The starting design is an antibody Fv modelled against a ketosteroid isomerase homolog, with both variable domains touching the target. All structures and binding effects described here come from computation rather than experiment.

Target sequence: MTDGPELDPVSVAVRFNECINRRDPDAMSDLMSEDHCFVDTEGAVISGRQPCLDAWRVFFASFPDYRNHFASIIVRGGVATAVGHSVCSEPSLAGPALWTAVVRQNKVAEWRVYADTPEARTRLAIRQD

Starting design: VH: QVQLVQSGAEVKKPGASVKVSCKASGYTLKVYFMHWVRQAPGQGLEWMGRILFYSDLIKYAPRLQDRVTMTRDTSTSTVYMELSSLRSEDTAVYYCARGKLAFGGISYWGQGTTVTVSS VL: DVVMTQSPLSLPVTLGQPASISCKSSQSLELPLGDSALNWFQQRPGQSPRRLIYEASIRDSGVPDRFSGSGSGTDFTLKISRVEAEDVGVYYCMQSIQLPYTFGQGTRLEIK

In silico complex, binder last:
């Protein structure tokens, strides 16, 4: 069944993150554009929906307790920006993090994770109110 | 801190094969791409392919795909690159490289393995 | 394949002076947010490469702030604000937007 009306980018980003937290790559595929890409905290890019899904399947099998928690999420111009943290028994995957989701036509065109640093917050225009 | 330690230098004849190892030591995530990059003498860098560790998710550079094989041994935290049907143009330093975090780009590099192909 | 073209290929520089290296790609490296999948590496004599810059403009950890990257789309620049003796080596750009990853030819930086 095709989606109905256009969703706001926050709703799409939250749904995408819920799929990550459920370790559900098939549901993630439904939320990815065909040209989807993933960008990690080192700026490494995995291009294409299927290559990204392949990488996620390995990640989920390796880290079944990984979860992302959003404390806040805002949108500017089709880009959802989330602040929060990850939890995982693997210590290097746990802790504060930032995410962006570029949303076009109810699909995530880019999912990107950042280390939560003052430099990253400045780049993402995250205010300290 | 991650160290990538590669096997020692090799001298091979044309038509032979070479297998270079790259072992990760120190604490590291178990989900990462290991890349292989080579550098012929006096030349630039050429990406050869990547393998996702703890998986057989592999991509090879199209120019080399008929001759290169990447494998891994999860029990020893070691990745291997084998290049067959060697030619003199395959003389190069072969590097393994990986990112700092999961999936990762190219940030940490091994020390390099010199492979010399000569008659 | 994406072709990466660097200029100049040889760059003699006086100590303390700025240096600039250009990298051009045969197709856009632009990510949806407008930053680019472009990396810069330094290879000192006899050493393995070292990443300096990723995403066109972000310095890797431990990289001095005299190194900066800029550009978007197909045109990129690495700048060294004041060249030091330790900066001698070959500099490579690399695109990571699609496989196979491809490098520029390298720019050899030397002190005059």
């Amino acid at each position: 069944m095709t989606d109905g009306p256009e969703l706001d980018p926050v709703s799409v980003a939250v749904r995408f993150n819920e799929c990550i937290n459920r370790r559900d790559p098939d549901a993630m595929s439904d939320l990815m554009s065909e040209d989807h890409c993933f960008v990690d905290t080192e700026g490494a890019v995995i291009s294409g929906r299927q290559p990204c899904l392949d990488a996620w399947r390995v990640f989920f099998a390796s880290f079944p307790d990984y979860r992302n928690h959003f404390a806040s999420i805002i949108v500017r111009g089709g880009v959802a920006t989330a602040v929060g943290h990850s939890v995982c028994s693997e210590p290097s995957l746990a802790g504060p993090a930032l995410w962006t989701a570029v949303v076009r036509q109810n699909k995530v065109a880019e999912w990107r994770v950042y280390a939560d640093t003052p430099e990253a917050r400045t780049r993402l225009a995250i205010r300290q109110d | 801190q991650v160290q990538l330690v590669q096997s020692g230098a090799e001298v091979k004849k044309p038509g032979a094969s070479v297998k270079v190892s790259c072992k990760a030591s120190g604490y590291t995530l178990k989900v990462y791409f290991m890349h292989w990059v080579r550098q012929a003498p006096g030349q630039g860098l050429e990406w050869m392919g990547r393998i996702l560790f703890y998986s057989d998710l592999i991509k090879y550079a199209p120019r080399l795909q008929d001759r290169v094989t990447m494998t891994r041994d999860t029990s020893t935290s070691t990745v291997y690159m084998e290049l067959s049907s060697l030619r003199s143009e395959d003389t190069a330093v072969y590097y393994c490289a990986r990112g700092k975090l999961a999936f990762g780009g190219i940030s940490y590099w091994g020390q390099g393995t010199t492979v010399t192909v000569s008659s | 394949d994406v072709v990466m073209t660097q200029s100049p290929l040889s760059l003699p520089v006086t100590l303390g002076q700025p240096a600039s290296i250009s990298c051009k790609s045969s197709q856009s490296l632009e990510l949806p947010l407008g930053d680019s999948a472009l990396n810069w590496f330094q290879q000192r004599p006899g050493q393995s490469p070292r990443r300096l810059i990723y995403e066109a403009s972000i310095r890797d950890s431990g990289v001095p702030d005299r190194f900066s990257g800029s550009g978007s789309g197909t045109d990129f620049t690495l700048k060294i604000s004041r060249v030091e003796a330790e900066d001698v080596g070959v500099y490579y750009c690399m695109q990571s937007i699609q496989l196979p990853y491809t490098f520029g030819q390298g720019t050899r930086l030397e002190i005059k």

Numbering is sequential along each chain. In CDR-H3, heavy-chain F103 sits among target F38, I46, A55 and F59, while the loop's backbone hydrogen-bonds to target D40 and E42. CDR-H1 reaches target F63, E90 and L93, and CDR-H2 rests on the helix carrying target D54 and V58. The light chain lies across the target's strands, where light-chain L31 and L33 cover valine-rich patches. Light-chain D35 and E55 form salt bridges with target R112, and light-chain R51 pairs with target E42. Each round is compared with the parent, the best design up to that point.

## Round 1: heavy-chain G104Y

Heavy-chain G104Y is predicted to destabilize the complex. In the parent, this CDR-H3 glycine hydrogen-bonds through its backbone to target D40. The tyrosine variant cannot be placed reliably, so its contacts are unknown. A backbone this close to the target may leave no room for a ring.

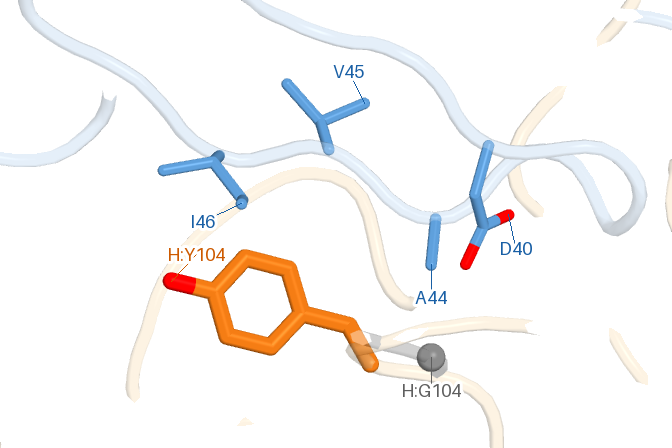
Heavy-chain G104Y, with the old residue in gray, the new side chain in orange, and target D40, A44, V45 and I46 in blue. The close-ups each come from a single predicted structure, whose polar contacts are dashed; the text follows the consensus of the predictions, so the two can differ.

## Round 2: heavy-chain L101M

The replacement of heavy-chain L101 by methionine is predicted to be neutral. The CDR-H3 leucine leans on target T41, whereas the methionine makes a backbone hydrogen bond to target E42. The side chains are similar in size and both nonpolar, and one contact seems to offset the other. The parent keeps its leucine.

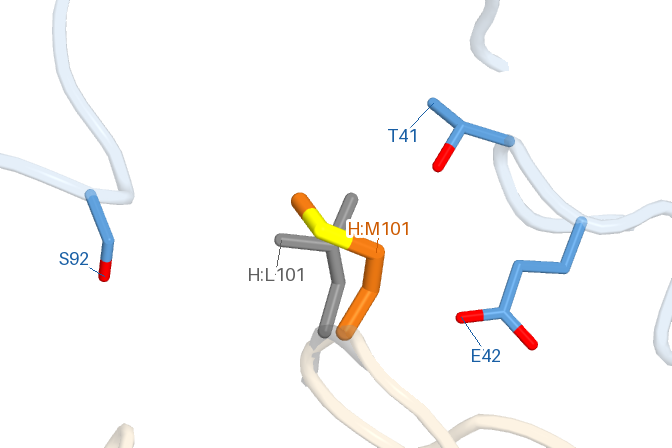
Heavy-chain L101M beside target T41, E42 and S92.

## Round 3: heavy-chain G99T

With heavy-chain G99T, the modelled interaction gets weaker. This glycine at the start of CDR-H3 only grazes target E42, and the variant has no dependable binding geometry. With so little direct contact to lose, the likelier cost is that a branched side chain disturbs the loop's shape.

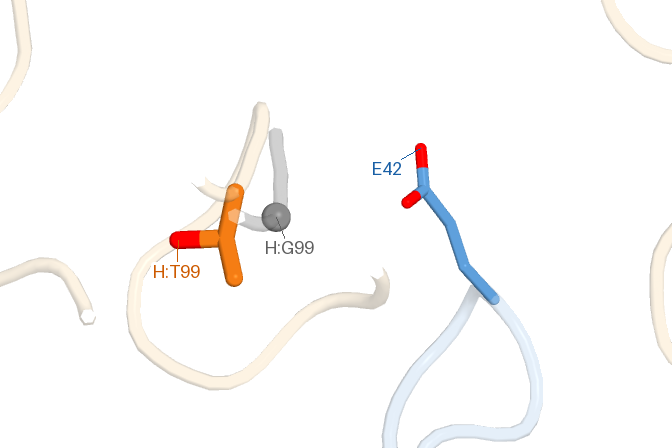
Heavy-chain G99T near target E42.

## Round 4: light-chain L31G

Light-chain L31G brings a predicted loss. The CDR-L1 leucine covers target V39 and V45, two nonpolar strand residues. How the variant sits is uncertain, but glycine has no side chain to bury against them and may also loosen the loop.

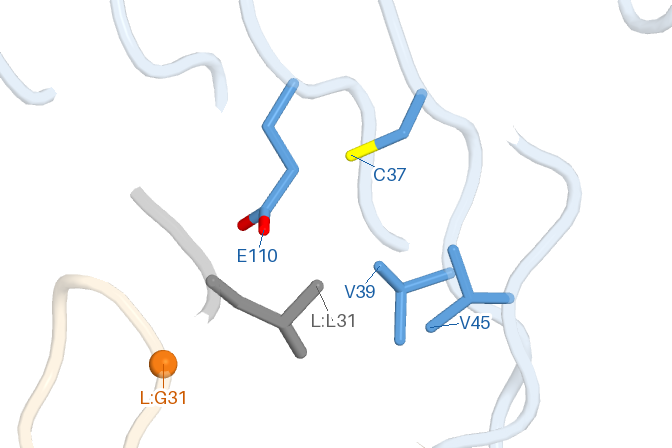
Light-chain L31G with target C37, V39, V45 and E110.

## Round 5: heavy-chain L52Y + G105H

Predicted affinity is lower for heavy-chain L52Y + G105H. The leucine in CDR-H2 rests against target V58, and the glycine in CDR-H3 skims target D40, E42 and A44. Neither new side chain can be located with confidence. Both add bulk near the target, so crowding is plausible, but their effects cannot be separated.

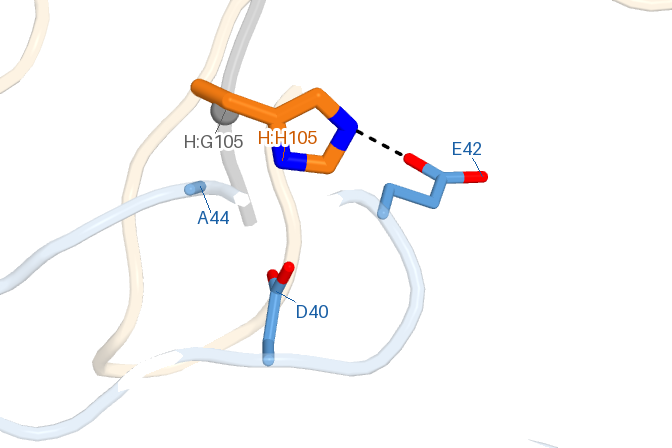
Heavy-chain G105H next to target D40, E42 and A44.

## Round 6: light-chain I58T

Light-chain I58T leaves predicted affinity about the same. The CDR-L2 isoleucine makes only marginal contact with target R123, and the smaller, polar threonine holds no lasting contact. This side chain appears to contribute little, and the replacement is not kept.

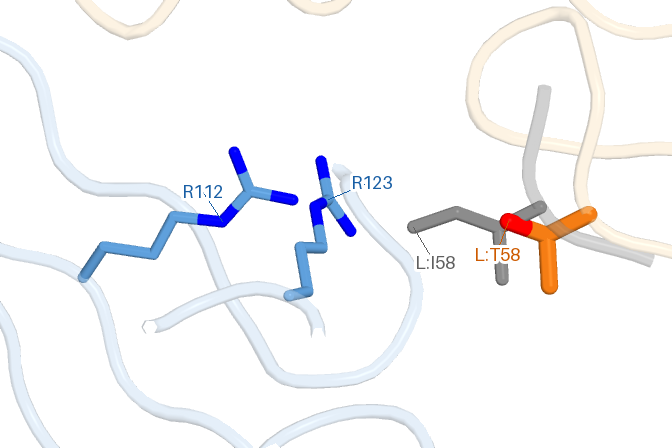
Light-chain I58T near target R112 and R123.

## Round 7: heavy-chain S55R + G99E

Heavy-chain S55R + G99E is predicted to be deleterious. The CDR-H2 serine lies against target V58 and the CDR-H3 glycine is just within reach of target E42, while the variant's placement is unresolved. Arginine may be too long for its site, and glutamate may distort the loop or repel target E42. Round 3 also suggests that the glycine is hard to replace, though either change could be responsible here.

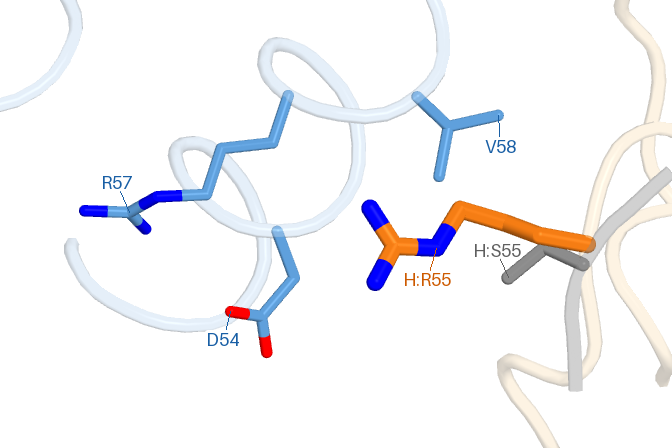
Heavy-chain S55R, laid onto the parent's pose, with target D54, R57 and V58.

## Round 8: heavy-chain F103Y

For heavy-chain F103Y, the modelled interaction is essentially unchanged. Tyrosine keeps the ring's contacts with target F38, I46, A55 and F59 and adds a hydrogen bond to the backbone of target A55. That bond may only repay the cost of taking a hydroxyl out of water. Phenylalanine stays.

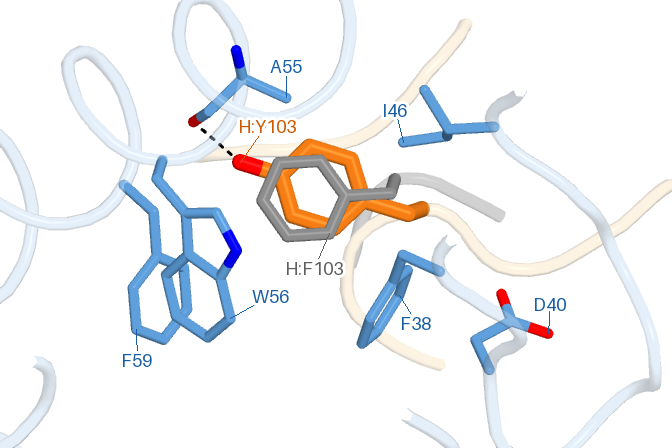
Heavy-chain F103Y among target F38, I46, A55 and F59.

## Round 9: heavy-chain K100N

A predicted loss follows heavy-chain K100N. The CDR-H3 lysine lies along target E42 and hydrogen-bonds to it through the backbone; the variant yields no trustworthy arrangement. Shorter and uncharged, asparagine probably gives up both packing and a favorable charge near the glutamate.

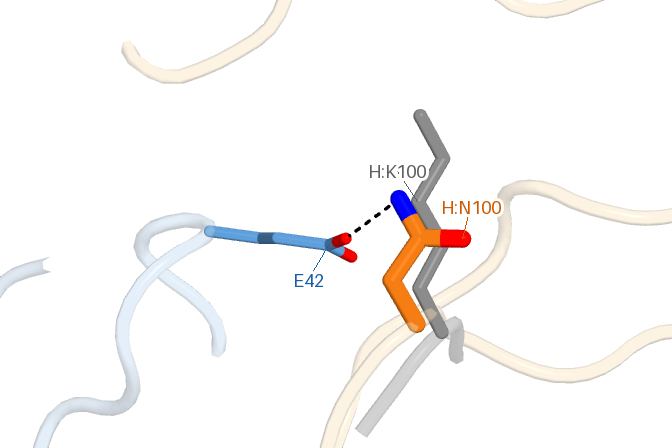
Heavy-chain K100N beside target E42.

## Round 10: heavy-chain K30Y + light-chain I58P

Together, heavy-chain K30Y + light-chain I58P are predicted to destabilize the complex. Both positions are peripheral, with the CDR-H1 lysine brushing target F63 and the CDR-L2 isoleucine brushing target R123. The variant's contacts are uncertain, and the old ones do not explain the loss. Proline could strain a loop that tolerates threonine, but the tyrosine cannot be ruled out.

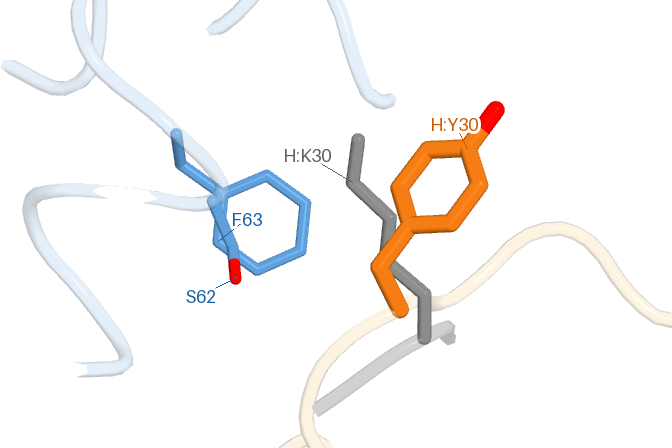
Heavy-chain K30Y near target S62 and F63.

## Round 11: heavy-chain L101M + light-chain Y54H

Heavy-chain L101M + light-chain Y54H is predicted to stabilize the complex, and this variant becomes the parent. Methionine again trades packing against target T41 for a backbone hydrogen bond to target E42. The histidine, in the framework just before CDR-L2, rests on target E42 as the tyrosine does.

Since the methionine alone is neutral in round 2, the predicted gain seems to need the histidine, by itself or in combination. A smaller ring that can take a positive charge may suit the glutamate better, although the contacts show no new bond from it.

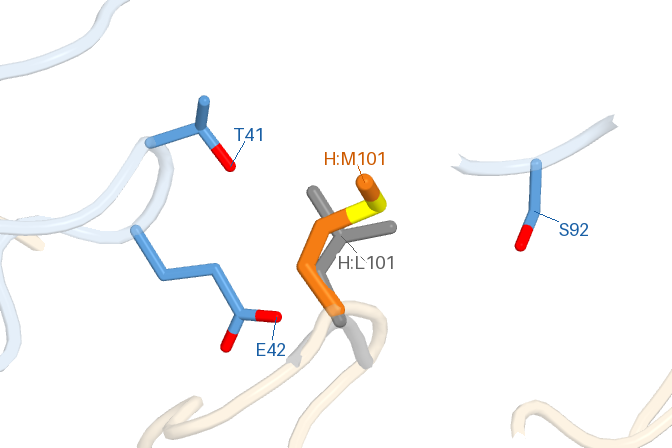
Heavy-chain L101M with target T41, E42 and S92.

## Round 12: light-chain A37R

Predicted affinity is far lower with light-chain A37R. The CDR-L1 alanine lightly touches target V45, and no reliable binding mode emerges for the variant. A long, charged arginine probably cannot fit where a methyl group sits, and it might also disturb the salt bridges around target R112.

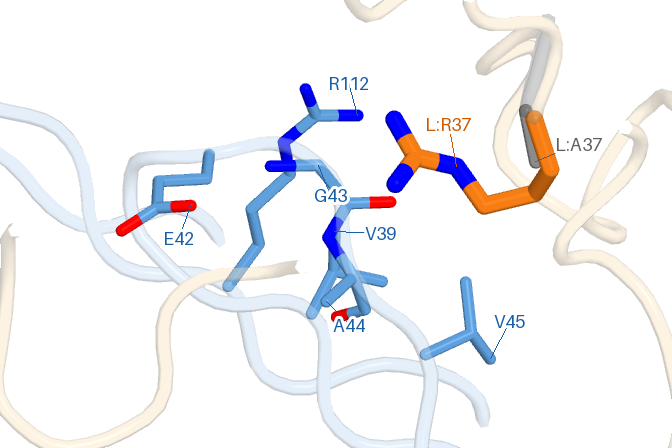
Light-chain A37R, laid onto the parent's pose, with target V39, E42, G43, A44, V45 and R112.

## Round 13: heavy-chain G104Y

On the current parent, heavy-chain G104Y is again predicted to be deleterious. The glycine still makes its backbone hydrogen bond to target D40, and the tyrosine variant still cannot be positioned with confidence. The same result in two backgrounds suggests a local limit on space or backbone shape.

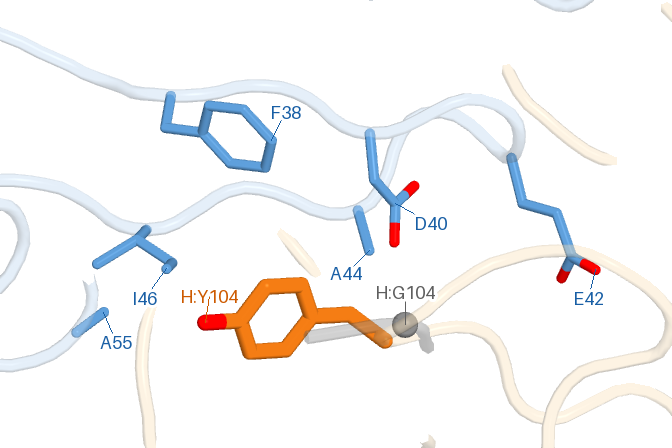
Heavy-chain G104Y amid target F38, D40, E42, A44, I46 and A55.

## Round 14: heavy-chain Y54N

Heavy-chain Y54N gives a large predicted gain and is carried forward. The CDR-H2 tyrosine hardly engages target S62, whereas asparagine hydrogen-bonds to it. The short amide appears to meet this helix serine at a suitable distance, where the bulky ring finds little to do.

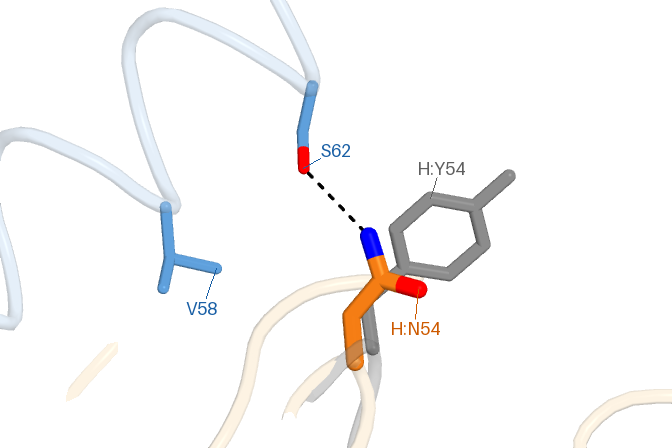
Heavy-chain Y54N beside target V58 and S62.

## Round 15: light-chain S96N

The modelled interaction gets stronger with light-chain S96N, which is also kept. The CDR-L3 serine has only a glancing contact with target V45, while asparagine hydrogen-bonds to the backbone of target G43. Its extra reach probably lets it use a backbone group that the target's glycine leaves accessible.

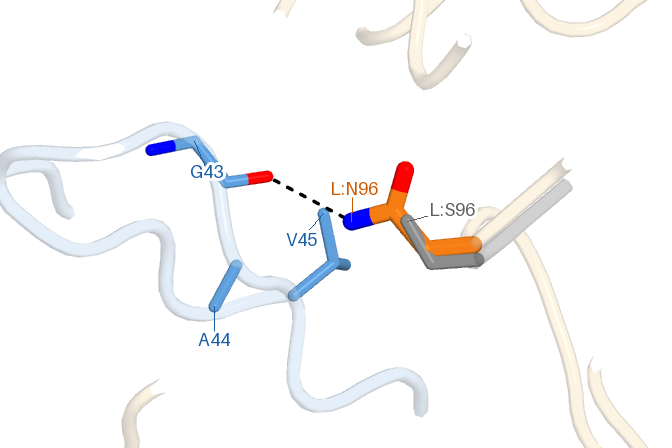
Light-chain S96N with target G43, A44 and V45.

## What this target wants

The best design of the series carries heavy-chain Y54N + L101M and light-chain Y54H + S96N. Its predicted affinity is far higher than that of the starting design, and its interface is modelled with confidence.

Final design: VH: QVQLVQSGAEVKKPGASVKVSCKASGYTLKVYFMHWVRQAPGQGLEWMGRILFNSDLIKYAPRLQDRVTMTRDTSTSTVYMELSSLRSEDTAVYYCARGKMAFGGISYWGQGTTVTVSS VL: DVVMTQSPLSLPVTLGQPASISCKSSQSLELPLGDSALNWFQQRPGQSPRRLIHEASIRDSGVPDRFSGSGSGTDFTLKISRVEAEDVGVYYCMQNIQLPYTFGQGTRLEIK

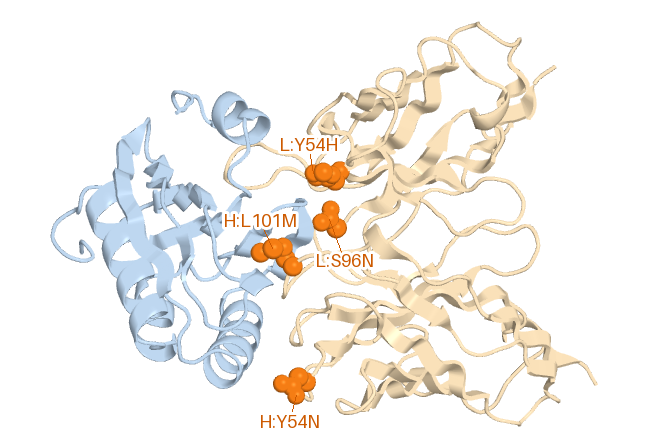
The whole final complex, with the target in pale blue, the binder in pale orange and the side chains that differ from the start as orange spheres.

The predictions favor nonpolar contacts from both chains. Heavy-chain position 103 holds an aromatic ring against target F38, I46, A55 and F59, with phenylalanine and tyrosine serving about equally. Light-chain L31 covers target V45 and is preferred to glycine. Light-chain P32 and L33 extend the packing across the strands, and heavy-chain L29, L52 and L57 cover target F63, L93 and V58, though none of these is varied alone.

The charged patches take complementary partners in the model: light-chain D35 and E55 for target R112 and R123, and light-chain R51 and H54 for target E42. The histidine is favored in the company of heavy-chain M101, which rests on target D40 in the final complex. The clearest predicted gains come from asparagines that turn marginal contacts into hydrogen bonds, at heavy-chain 54 for target S62 and light-chain 96 for the backbone of target G43.

The predictions argue against adding bulk at heavy-chain G99 and G104, against asparagine in place of heavy-chain K100, and most strongly against arginine at light-chain A37. None of these residues is a prominent contact in the final complex, so a sparse contact is no assurance that a position has room for a different side chain.